Substitutions in a nanobody directed at an SCO family protein

The chemical problem at this site was its mixed character. The target, an SCO family protein from Myxococcota, presented strands, loops and short stretches of helix in which nonpolar side chains lay among hydroxyl groups, backbone amides and several carboxylates. A binder had to cover the nonpolar parts without stripping polar groups of water and leaving them unpaired. Every structure and binding outcome described here was predicted by computation, and none was measured.

Target sequence: MSQSESVGAATAPDEDAFARARMPPPEERGNWLRRLFVRYPWHLSAVVGILCITWYGLRNRHIPEPPEVMFQVPAFSLVDQDGAVFSAETMQGDVWIASFFFTSCPSICPRITKAMMELQAKLDEADVPVRLVSFSVDPENDTPEVLKRYANTAGADEQRWRFVTGPRAEMESLVVGGFKTAMDPKEREGSVGMFDIAHTTKLVLIDRDGGVRGYYNTDPEGLDEVFHRSQHVLRAR

Starting nanobody (VHH, 114 residues): QVQLQESGGGLVQAGGSLRLSCAASGSDVIFEGMGWYRQAPGKQREFVAISLPTGTYYAGSVKGRFTISRDNAKNTVYLQMNSLEPEDTAVYYCNVAEGKSQYWGQGTQVTVSA

In silico complex, binder last:
């Protein structure tokens, strides 16, 4: 009985044997990571170095927490320079910075107004959606029309910066019972009435929900700090 | 949608009186502020008076002559104008406010003859 494997037992290897011989050894396939490190050591080191630098930079990216809420601005109803209602609800959903002034103030309030003008310019340049509010502590003399002229002289952007007056008793309740109460005792020492808050030359940062987040000076460092802290408060929600 | 209907304007001699009314409809809420503005020919619109939850507030030029009041049950604000002067001649506008929203009337003409 002649078998298919007779004298032709010297038949050439099948094509599967040829294909198997050309394959790399199984050990080499399992060690492809080692072969990469041997073949491209400097390129892989550069890639790893770049990834480490990127990871380190991303991990060290520090976004400061916004300042803690000190208290809530109480409910109030006042009027702006256009005679429109200005209340706590008017500012709901907005981050804003408050100042205190009066138009007949000979020395301190021009500096406060100049600081607010500078802050407006910084916010406009950076396209930061933070609002500005200046409360008159002399509302009997600072009528809406007086405030409108004052705002125009200051170059106020009326969409960003509002000037606020209204009933004296309401303003006094807001200033004395609210904004002054949360001030550092040292900063309000000797300050009794509503009128004296302008002398502190402080700016107040208020969040979207009416939470007071801090008090800041009107010097260049204070303006820089409130400018950045307001952005942290914007991002907090 | 809030709708404002002003009424009570007209012609009056100096020293006379008028009572303006502004009824708000299309909302069941009580507005935070209800007030009056005026615009004389060739002048900018100016504040006259406002009724707030905590009180009333008047422009200096009308204080003592004008009285603002409101009836929350009717969503209506009134302006009683006494001792009228020719300088009071203007279109009077009603304004109401709720939260961030402001609503304006179409205006009513008040003319004070010398």
């Amino acid at each position: 009985m002649s078998q298919s494997e007779s004298v032709g037992a010297a038949t050439a290897p099948d094509e599967d044997a040829f294909a198997r011989a050309r394959m790399p050894p199984p050990e080499e396939r399992g060690n492809w990571l080692r072969r990469l490190f041997v073949r491209y050591p400097w390129h892989l080191s550069a890639v790893v170095g770049i990834l480490c630098i990127t990871w380190y930079g991303l991990r060290n990216r520090h976004i400061p927490e916004p300042p803690e809420v000190m208290f809530q601005v109480p409910a109030f109803s006042l009027v702006d320079q256009d005679g429109a209602v200005f209340s706590a609800e008017t500012m709901q959903g907005d981050v804003w910075i408050a100042s205190f002034f009066f138009t007949s103030c000979p020395s301190i309030c021009p500096r406060i107004t100049k600081a607010m003008m500078e802050l407006q310019a910084k916010l406009d340049e950076a396209d930061v959606p933070v609002r500005l509010v200046s409360f008159s502590v002399d509302p009997e003399n600072d009528t809406p029309e007086v405030l409108k002229r004052y705002a125009n002289t200051a170059g106020a952007d009326e969409q960003r910066w509002r000037f606020v007056t209204g009933p004296r008793a309401e303003m006094e309740s807001l200033v004395v019972g609210g904004f002054k109460t949360a001030m550092d005792p040292k900063e309000r020492e000797g300050s009794v009435g509503m009128f004296d808050i302008a002398h502190t030359t402080k700016l107040v940062l208020i969040d979207r929900d009416g939470g007071v987040r801090g008090y800041y000076n009107t010097d260049p460092e204070g303006l820089d700090e409130v400018f950045h802290r307001s952005q942290h408060v914007l991002r907090a929600r | 949608q809030v709708q404002l209907q002003e009424s009570g304007g007209g012609l009056v001699q100096a020293g006379g009186s008028l009572r303006l009314s502004c009824a708000a409809s299309g909302s069941d809420v009580i507005f935070e502020g209800m007030g009056w503005y005026r615009q004389a020919p060739g002048k900018q619109r100016e504040f006259v008076a406002i009724s707030l939850p905590t009180g009333t507030y008047y422009a200096g030029s009308v204080k003592g002559r004008f009285t603002i009041s409101r009836d929350n049950a009717k969503n209506t604000v009134y302006l009683q104008m006494n001792s009228l002067e020719p300088e009071d001649t203007a279109v009077y506008y009603c304004n109401v406010a709720e939260g961030k929203s402001q609503y304006w009337g179409q205006g009513t003409q008040v003319t004070v003859s010398a």

Residues were numbered sequentially along each chain, without an antibody numbering scheme. In the starting model, binder Leu52, Ile50 and Tyr57 of CDR2 lay against the surface around target Val79 and Pro167, with CDR1, CDR3 and framework residues adding contacts on the flanks. Each variant was compared with the parent sequence, meaning the best design up to that point.

1. Y57A, in CDR2, was predicted to stabilize the complex with the target. Binder Tyr57 had packed against target Val79, Pro144, Thr165, Gly166 and Pro167 and hydrogen-bonded to Thr165, whereas alanine only grazed Val79. Binder Thr54 and Lys63 gained hydrogen bonds to the backbone of target Ser77 and Glu140, respectively, and binder Glu46 no longer sat near the like charge of target Glu145. Packing of binder Tyr37 on target Gly83 and of binder Leu52 on target Ser77 was lost. Removing the ring may have let the nanobody settle into a more favorable position. This variant became the parent sequence.

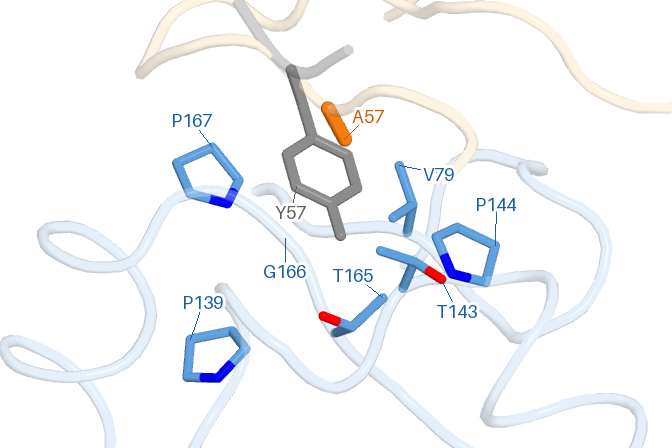
Y57A near target Val79, Pro144, Thr165 and Pro167, with the old side chain in gray, the new one in orange and target residues in blue. In every panel, a dashed line is a polar contact in that particular model; the text goes by what most predictions agree on, which may be fewer bonds.

2. The complex bearing E32P, in CDR1, was predicted to be much looser than that of the parent sequence. Binder Glu32 had hydrogen-bonded to target Ser77 and Ser87 and packed on Val85, despite lying close to the negative charge of target Glu89. Proline kept no consistent contact. It cannot accept hydrogen bonds through its side chain and also restricts the backbone, and either property could have contributed. New packing of binder Tyr37 on target Gly83 and binder Ala97 on target Val85 did not compensate, and the substitution was discarded.

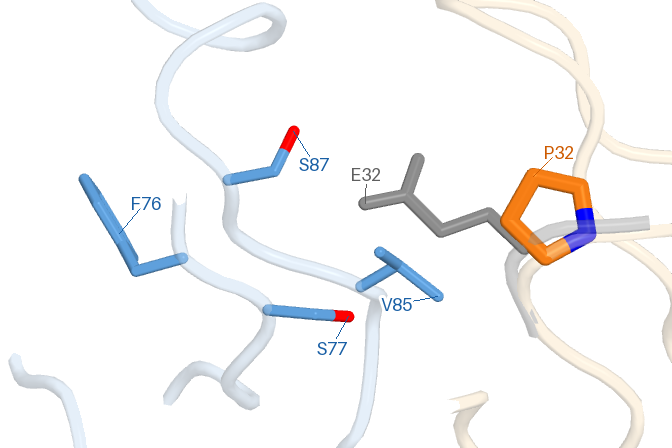
E32P beside target Phe76, Ser77, Val85 and Ser87.

3. After E32K in CDR1 and T56W in CDR2 were introduced together, the predicted affinity was far lower. Binder Glu32 had engaged the two target serines and Val85, while binder Thr56 had only brushed target Pro167. The variant could not be placed reliably on the target, so its contacts were unknown. Charge reversal and added bulk were both plausible causes, but this pairing could not separate them. Neither was retained.

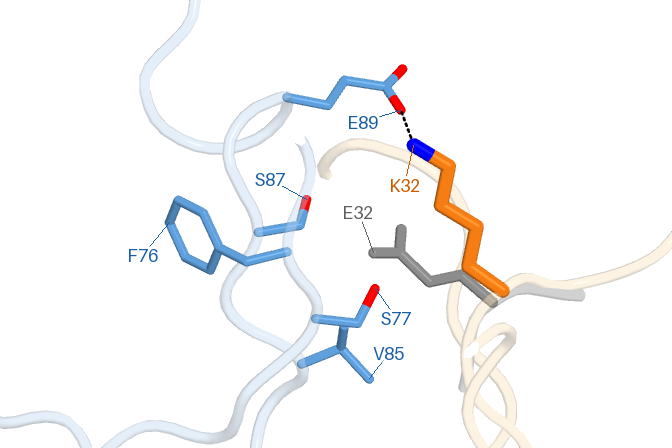
E32K with target Ser77, Val85, Ser87 and Glu89.

4. L52Y, in CDR2, strongly destabilized the modelled complex. Binder Leu52 had rested on a nonpolar patch formed by target Leu78, Val79, Val85 and Pro167. With tyrosine, no dependable binding arrangement emerged. A rigid ring tipped with a hydroxyl was probably a poor match for the space that the branched leucine had filled, and the parent sequence was kept.

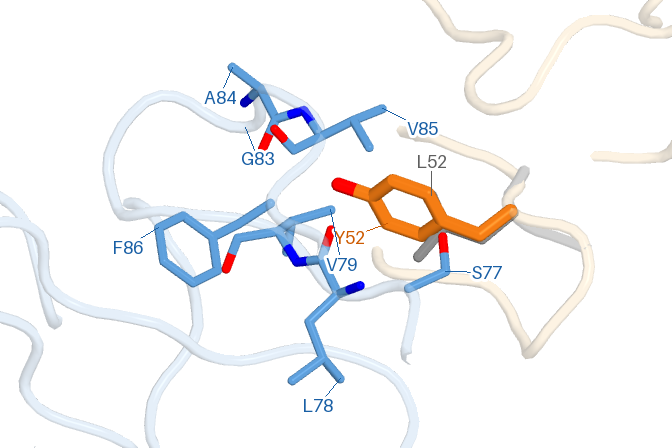
L52Y superimposed on the parent pose, near target Leu78, Val79 and Val85.

5. With both L52W and P53L in CDR2, the complex was expected to be far looser. Binder Leu52 had occupied the nonpolar patch, and binder Pro53 had made only a glancing contact with target Ser77. The position of the variant on the target was uncertain. The large indole could have crowded the patch, or loss of proline could have changed the loop shape, but neither effect was isolated. Both substitutions were dropped.

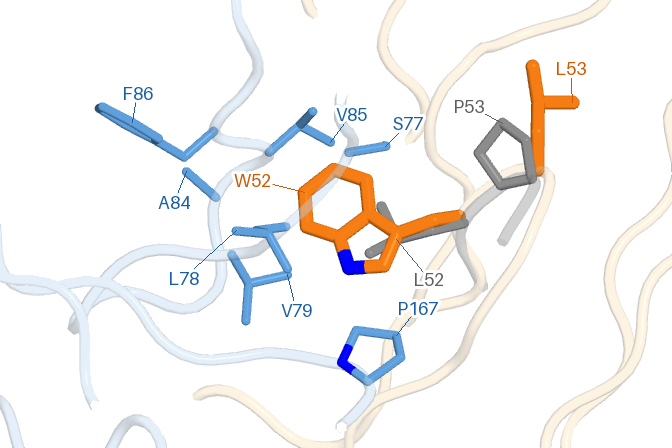
L52W and P53L superimposed on the parent pose, near target Ser77, Val79, Val85 and Pro167.

6. After K100N, in CDR3, the computed affinity fell sharply. Binder Lys100 had touched target Thr90 and Gln92 only lightly, and asparagine made no persistent contact. So small a loss did not explain so large an effect. One possibility was that the long, positive side chain suited the acidic surroundings, since it had formed a salt bridge with target Asp94 in the starting model. Lysine was retained.

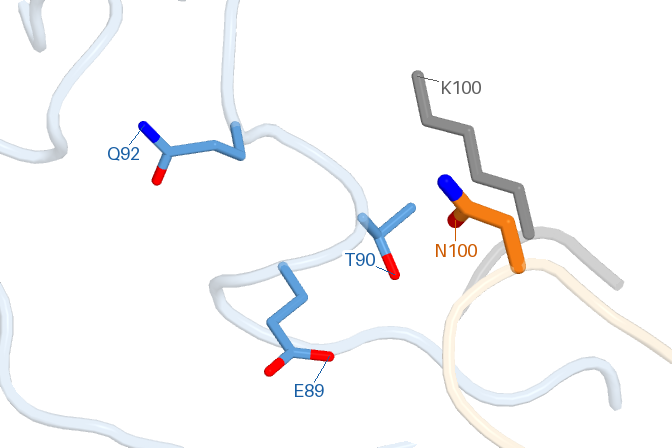
K100N near target Glu89, Thr90 and Gln92.

7. L52F was predicted to destabilize the complex substantially. Binder Phe52 kept the contacts of leucine with target Leu78, Val79, Val85 and Pro167 and added Ser77. Binder Thr54 exchanged its hydrogen bond to the target Ser77 backbone for one to target Glu170, and binder Ala57 packed on target Gly166. These changes suggested that the ring was accommodated by shifting CDR2, so that touching more residues did not mean a better fit. Phenylalanine lacks a hydroxyl, so the polarity of tyrosine was unlikely to have been its only drawback. The variant was set aside.

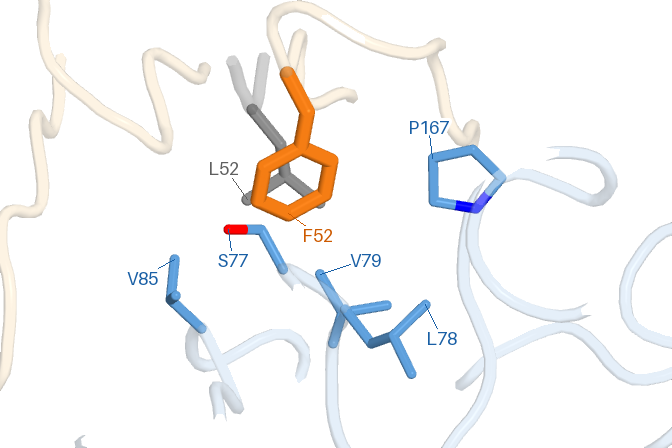
L52F against target Ser77, Leu78, Val79, Val85 and Pro167.

8. The complex bearing L52A was likely much looser than that of the parent sequence, according to the prediction. No trustworthy placement was obtained. The single methyl group of binder Ala52 was presumably too short to cover target Leu78, Val79, Val85 and Pro167 as leucine had done. The substitution was not carried forward.

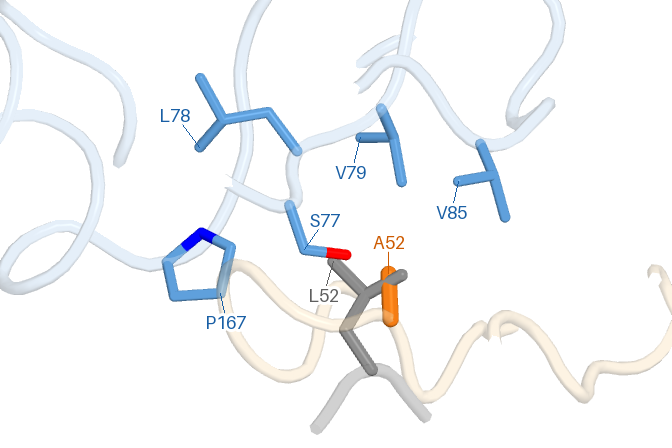
L52A superimposed on the parent pose, facing target Leu78, Val79, Val85 and Pro167.

9. After L52T, the predicted affinity was also far lower, and the binding arrangement was again unresolved. Threonine is branched but shorter than leucine, and it would have brought a hydroxyl to the target's nonpolar patch. Taken with the larger and smaller replacements, this suggested that binder position 52 depended on a close match of size and shape. Leucine remained.

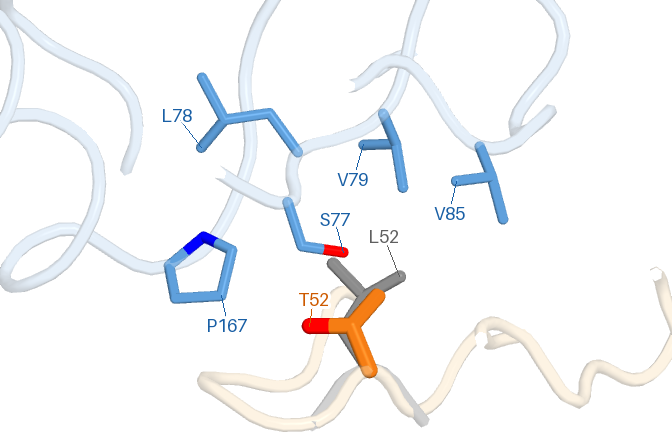
L52T superimposed on the parent pose, facing target Leu78, Val79, Val85 and Pro167.

10. Together, V29S in CDR1 and E98I in CDR3 stabilized the predicted complex. Neither position held a consistent target contact before or after, and binder Glu32 lost its packing on target Val85, so the contacts did not account for the gain. Altered loop conformations or removal of a negative charge from a binder facing an acidic site might have helped, but neither substitution could be credited alone. Both entered the parent sequence.

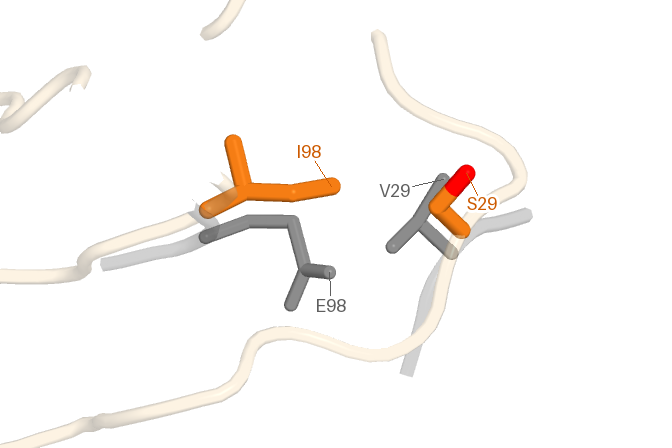
V29S and E98I, with no target residue close enough to be drawn.

11. The complex bearing E32W was predicted to be much looser. In the new parent sequence, binder Glu32 showed only an apparently unfavorable proximity to target Glu89. Tryptophan removed that charge, yet the variant could not be positioned with confidence. The bulky indole may have been ill suited to the polar surface around target Ser77 and Ser87. Glutamate was kept.

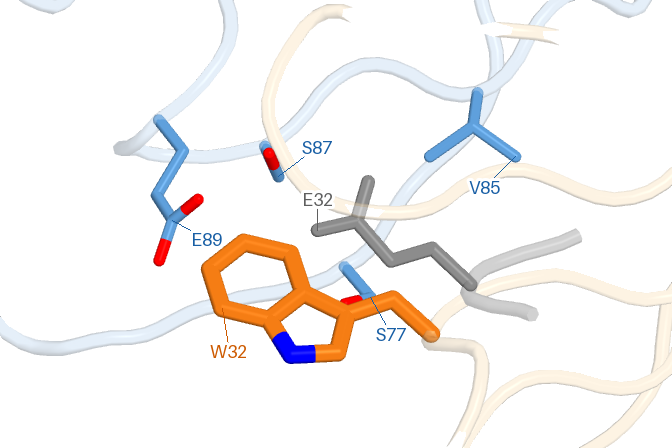
E32W near target Ser77, Val85, Ser87 and Glu89.

12. After T54D, in CDR2, the expected affinity dropped steeply. Binder Thr54 had hydrogen-bonded to the backbone of target Ser77 and packed against Ser77 and Glu170. The variant gave no reliable model of the interface. Aspartate would have placed a carboxylate next to that of target Glu170, making repulsion a reasonable explanation. It was not adopted.

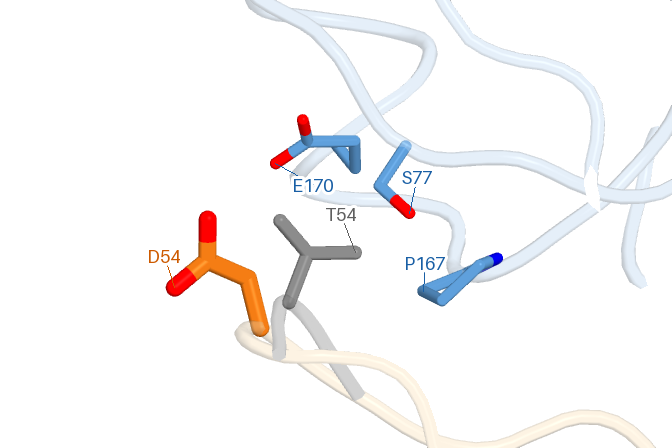
T54D near target Ser77, Pro167 and Glu170.

13. E32K, this time alone, greatly destabilized the computed complex. Binder Lys32 replaced the like-charge pairing with a salt bridge to target Glu89, but binder Tyr37 lost its hydrogen bonds to the backbone of target Asp82 and Ala84. The new ion pair may have come at the cost of a poorer fit elsewhere. Since proline, tryptophan and lysine had all scored poorly, glutamate probably helped to orient the binder in a way that outweighed the nearby charge, and it stayed.

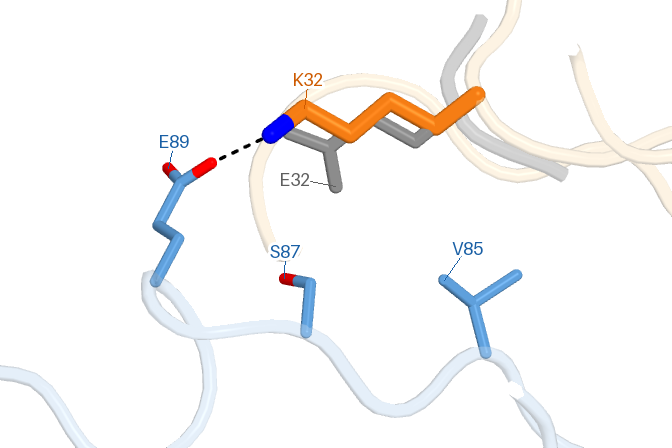
E32K with target Val85, Ser87 and Glu89.

14. The complex bearing T54R was predicted to be tighter than that of the parent sequence. Binder Arg54 gave up the contacts of threonine with target Ser77, but still packed on target Glu170 and now formed a salt bridge with it. Binder Glu32 regained its hydrogen bond to target Ser77 and its packing on Val85, binder Pro53 packed on Ser77, and binder Leu52 lost contact with Val85. The opposite outcomes of aspartate and arginine supported charge complementarity with Glu170 as the cause. The substitution was retained.

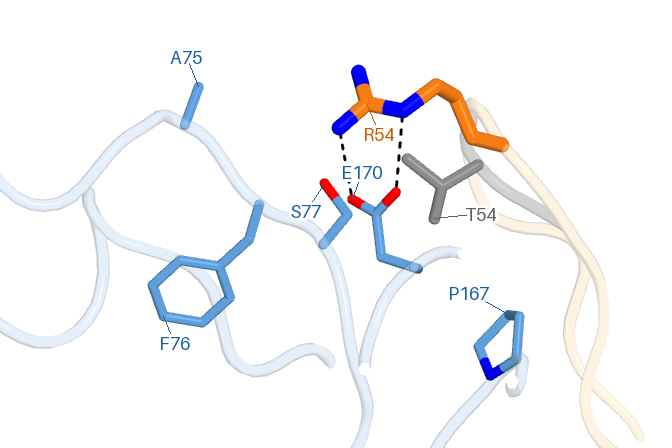
T54R near target Phe76, Ser77, Pro167 and Glu170.

The best design combined V29S, T54R, Y57A and E98I. Its interface was modelled with confidence, and its predicted binding was far better than that of the starting nanobody.

Final sequence: QVQLQESGGGLVQAGGSLRLSCAASGSDSIFEGMGWYRQAPGKQREFVAISLPRGTAYAGSVKGRFTISRDNAKNTVYLQMNSLEPEDTAVYYCNVAIGKSQYWGQGTQVTVSA

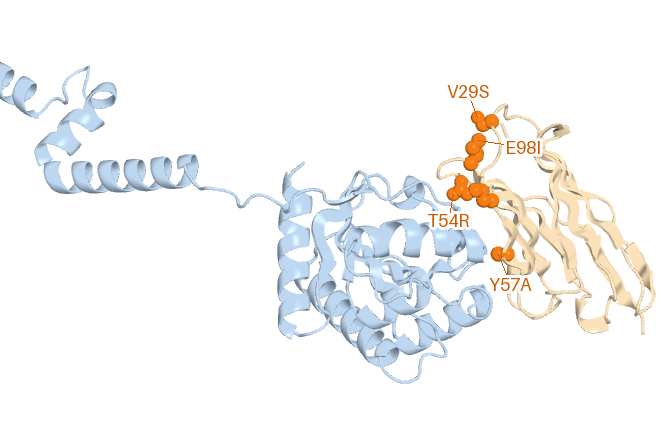
The whole final complex, with the target in pale blue, the binder in pale orange and the side chains that differ from the start as orange spheres.

The predictions favored a binder with leucine at position 52, fitted against target Leu78, Val79 and Pro167, and a long, positive side chain at position 54 to pair with target Glu170. They favored glutamate at binder position 32, where it hydrogen-bonded to target Ser77 and Ser87, lysine at position 100 beside the backbone of target Gln92, and alanine over tyrosine at position 57. Ser29 and Ile98 of the binder were supported only as a pair. Binder Tyr37, which hydrogen-bonded to the backbone of target Asp82, Gly83 and Ala84, and the packing residues Phe47, Ile50 and Ala97 also carried the modelled interface, although they were never varied. The predictions argued against aromatic or shorter side chains at binder position 52, a negative charge at 54, asparagine at 100, and replacing Glu32 merely to relieve its proximity to target Glu89.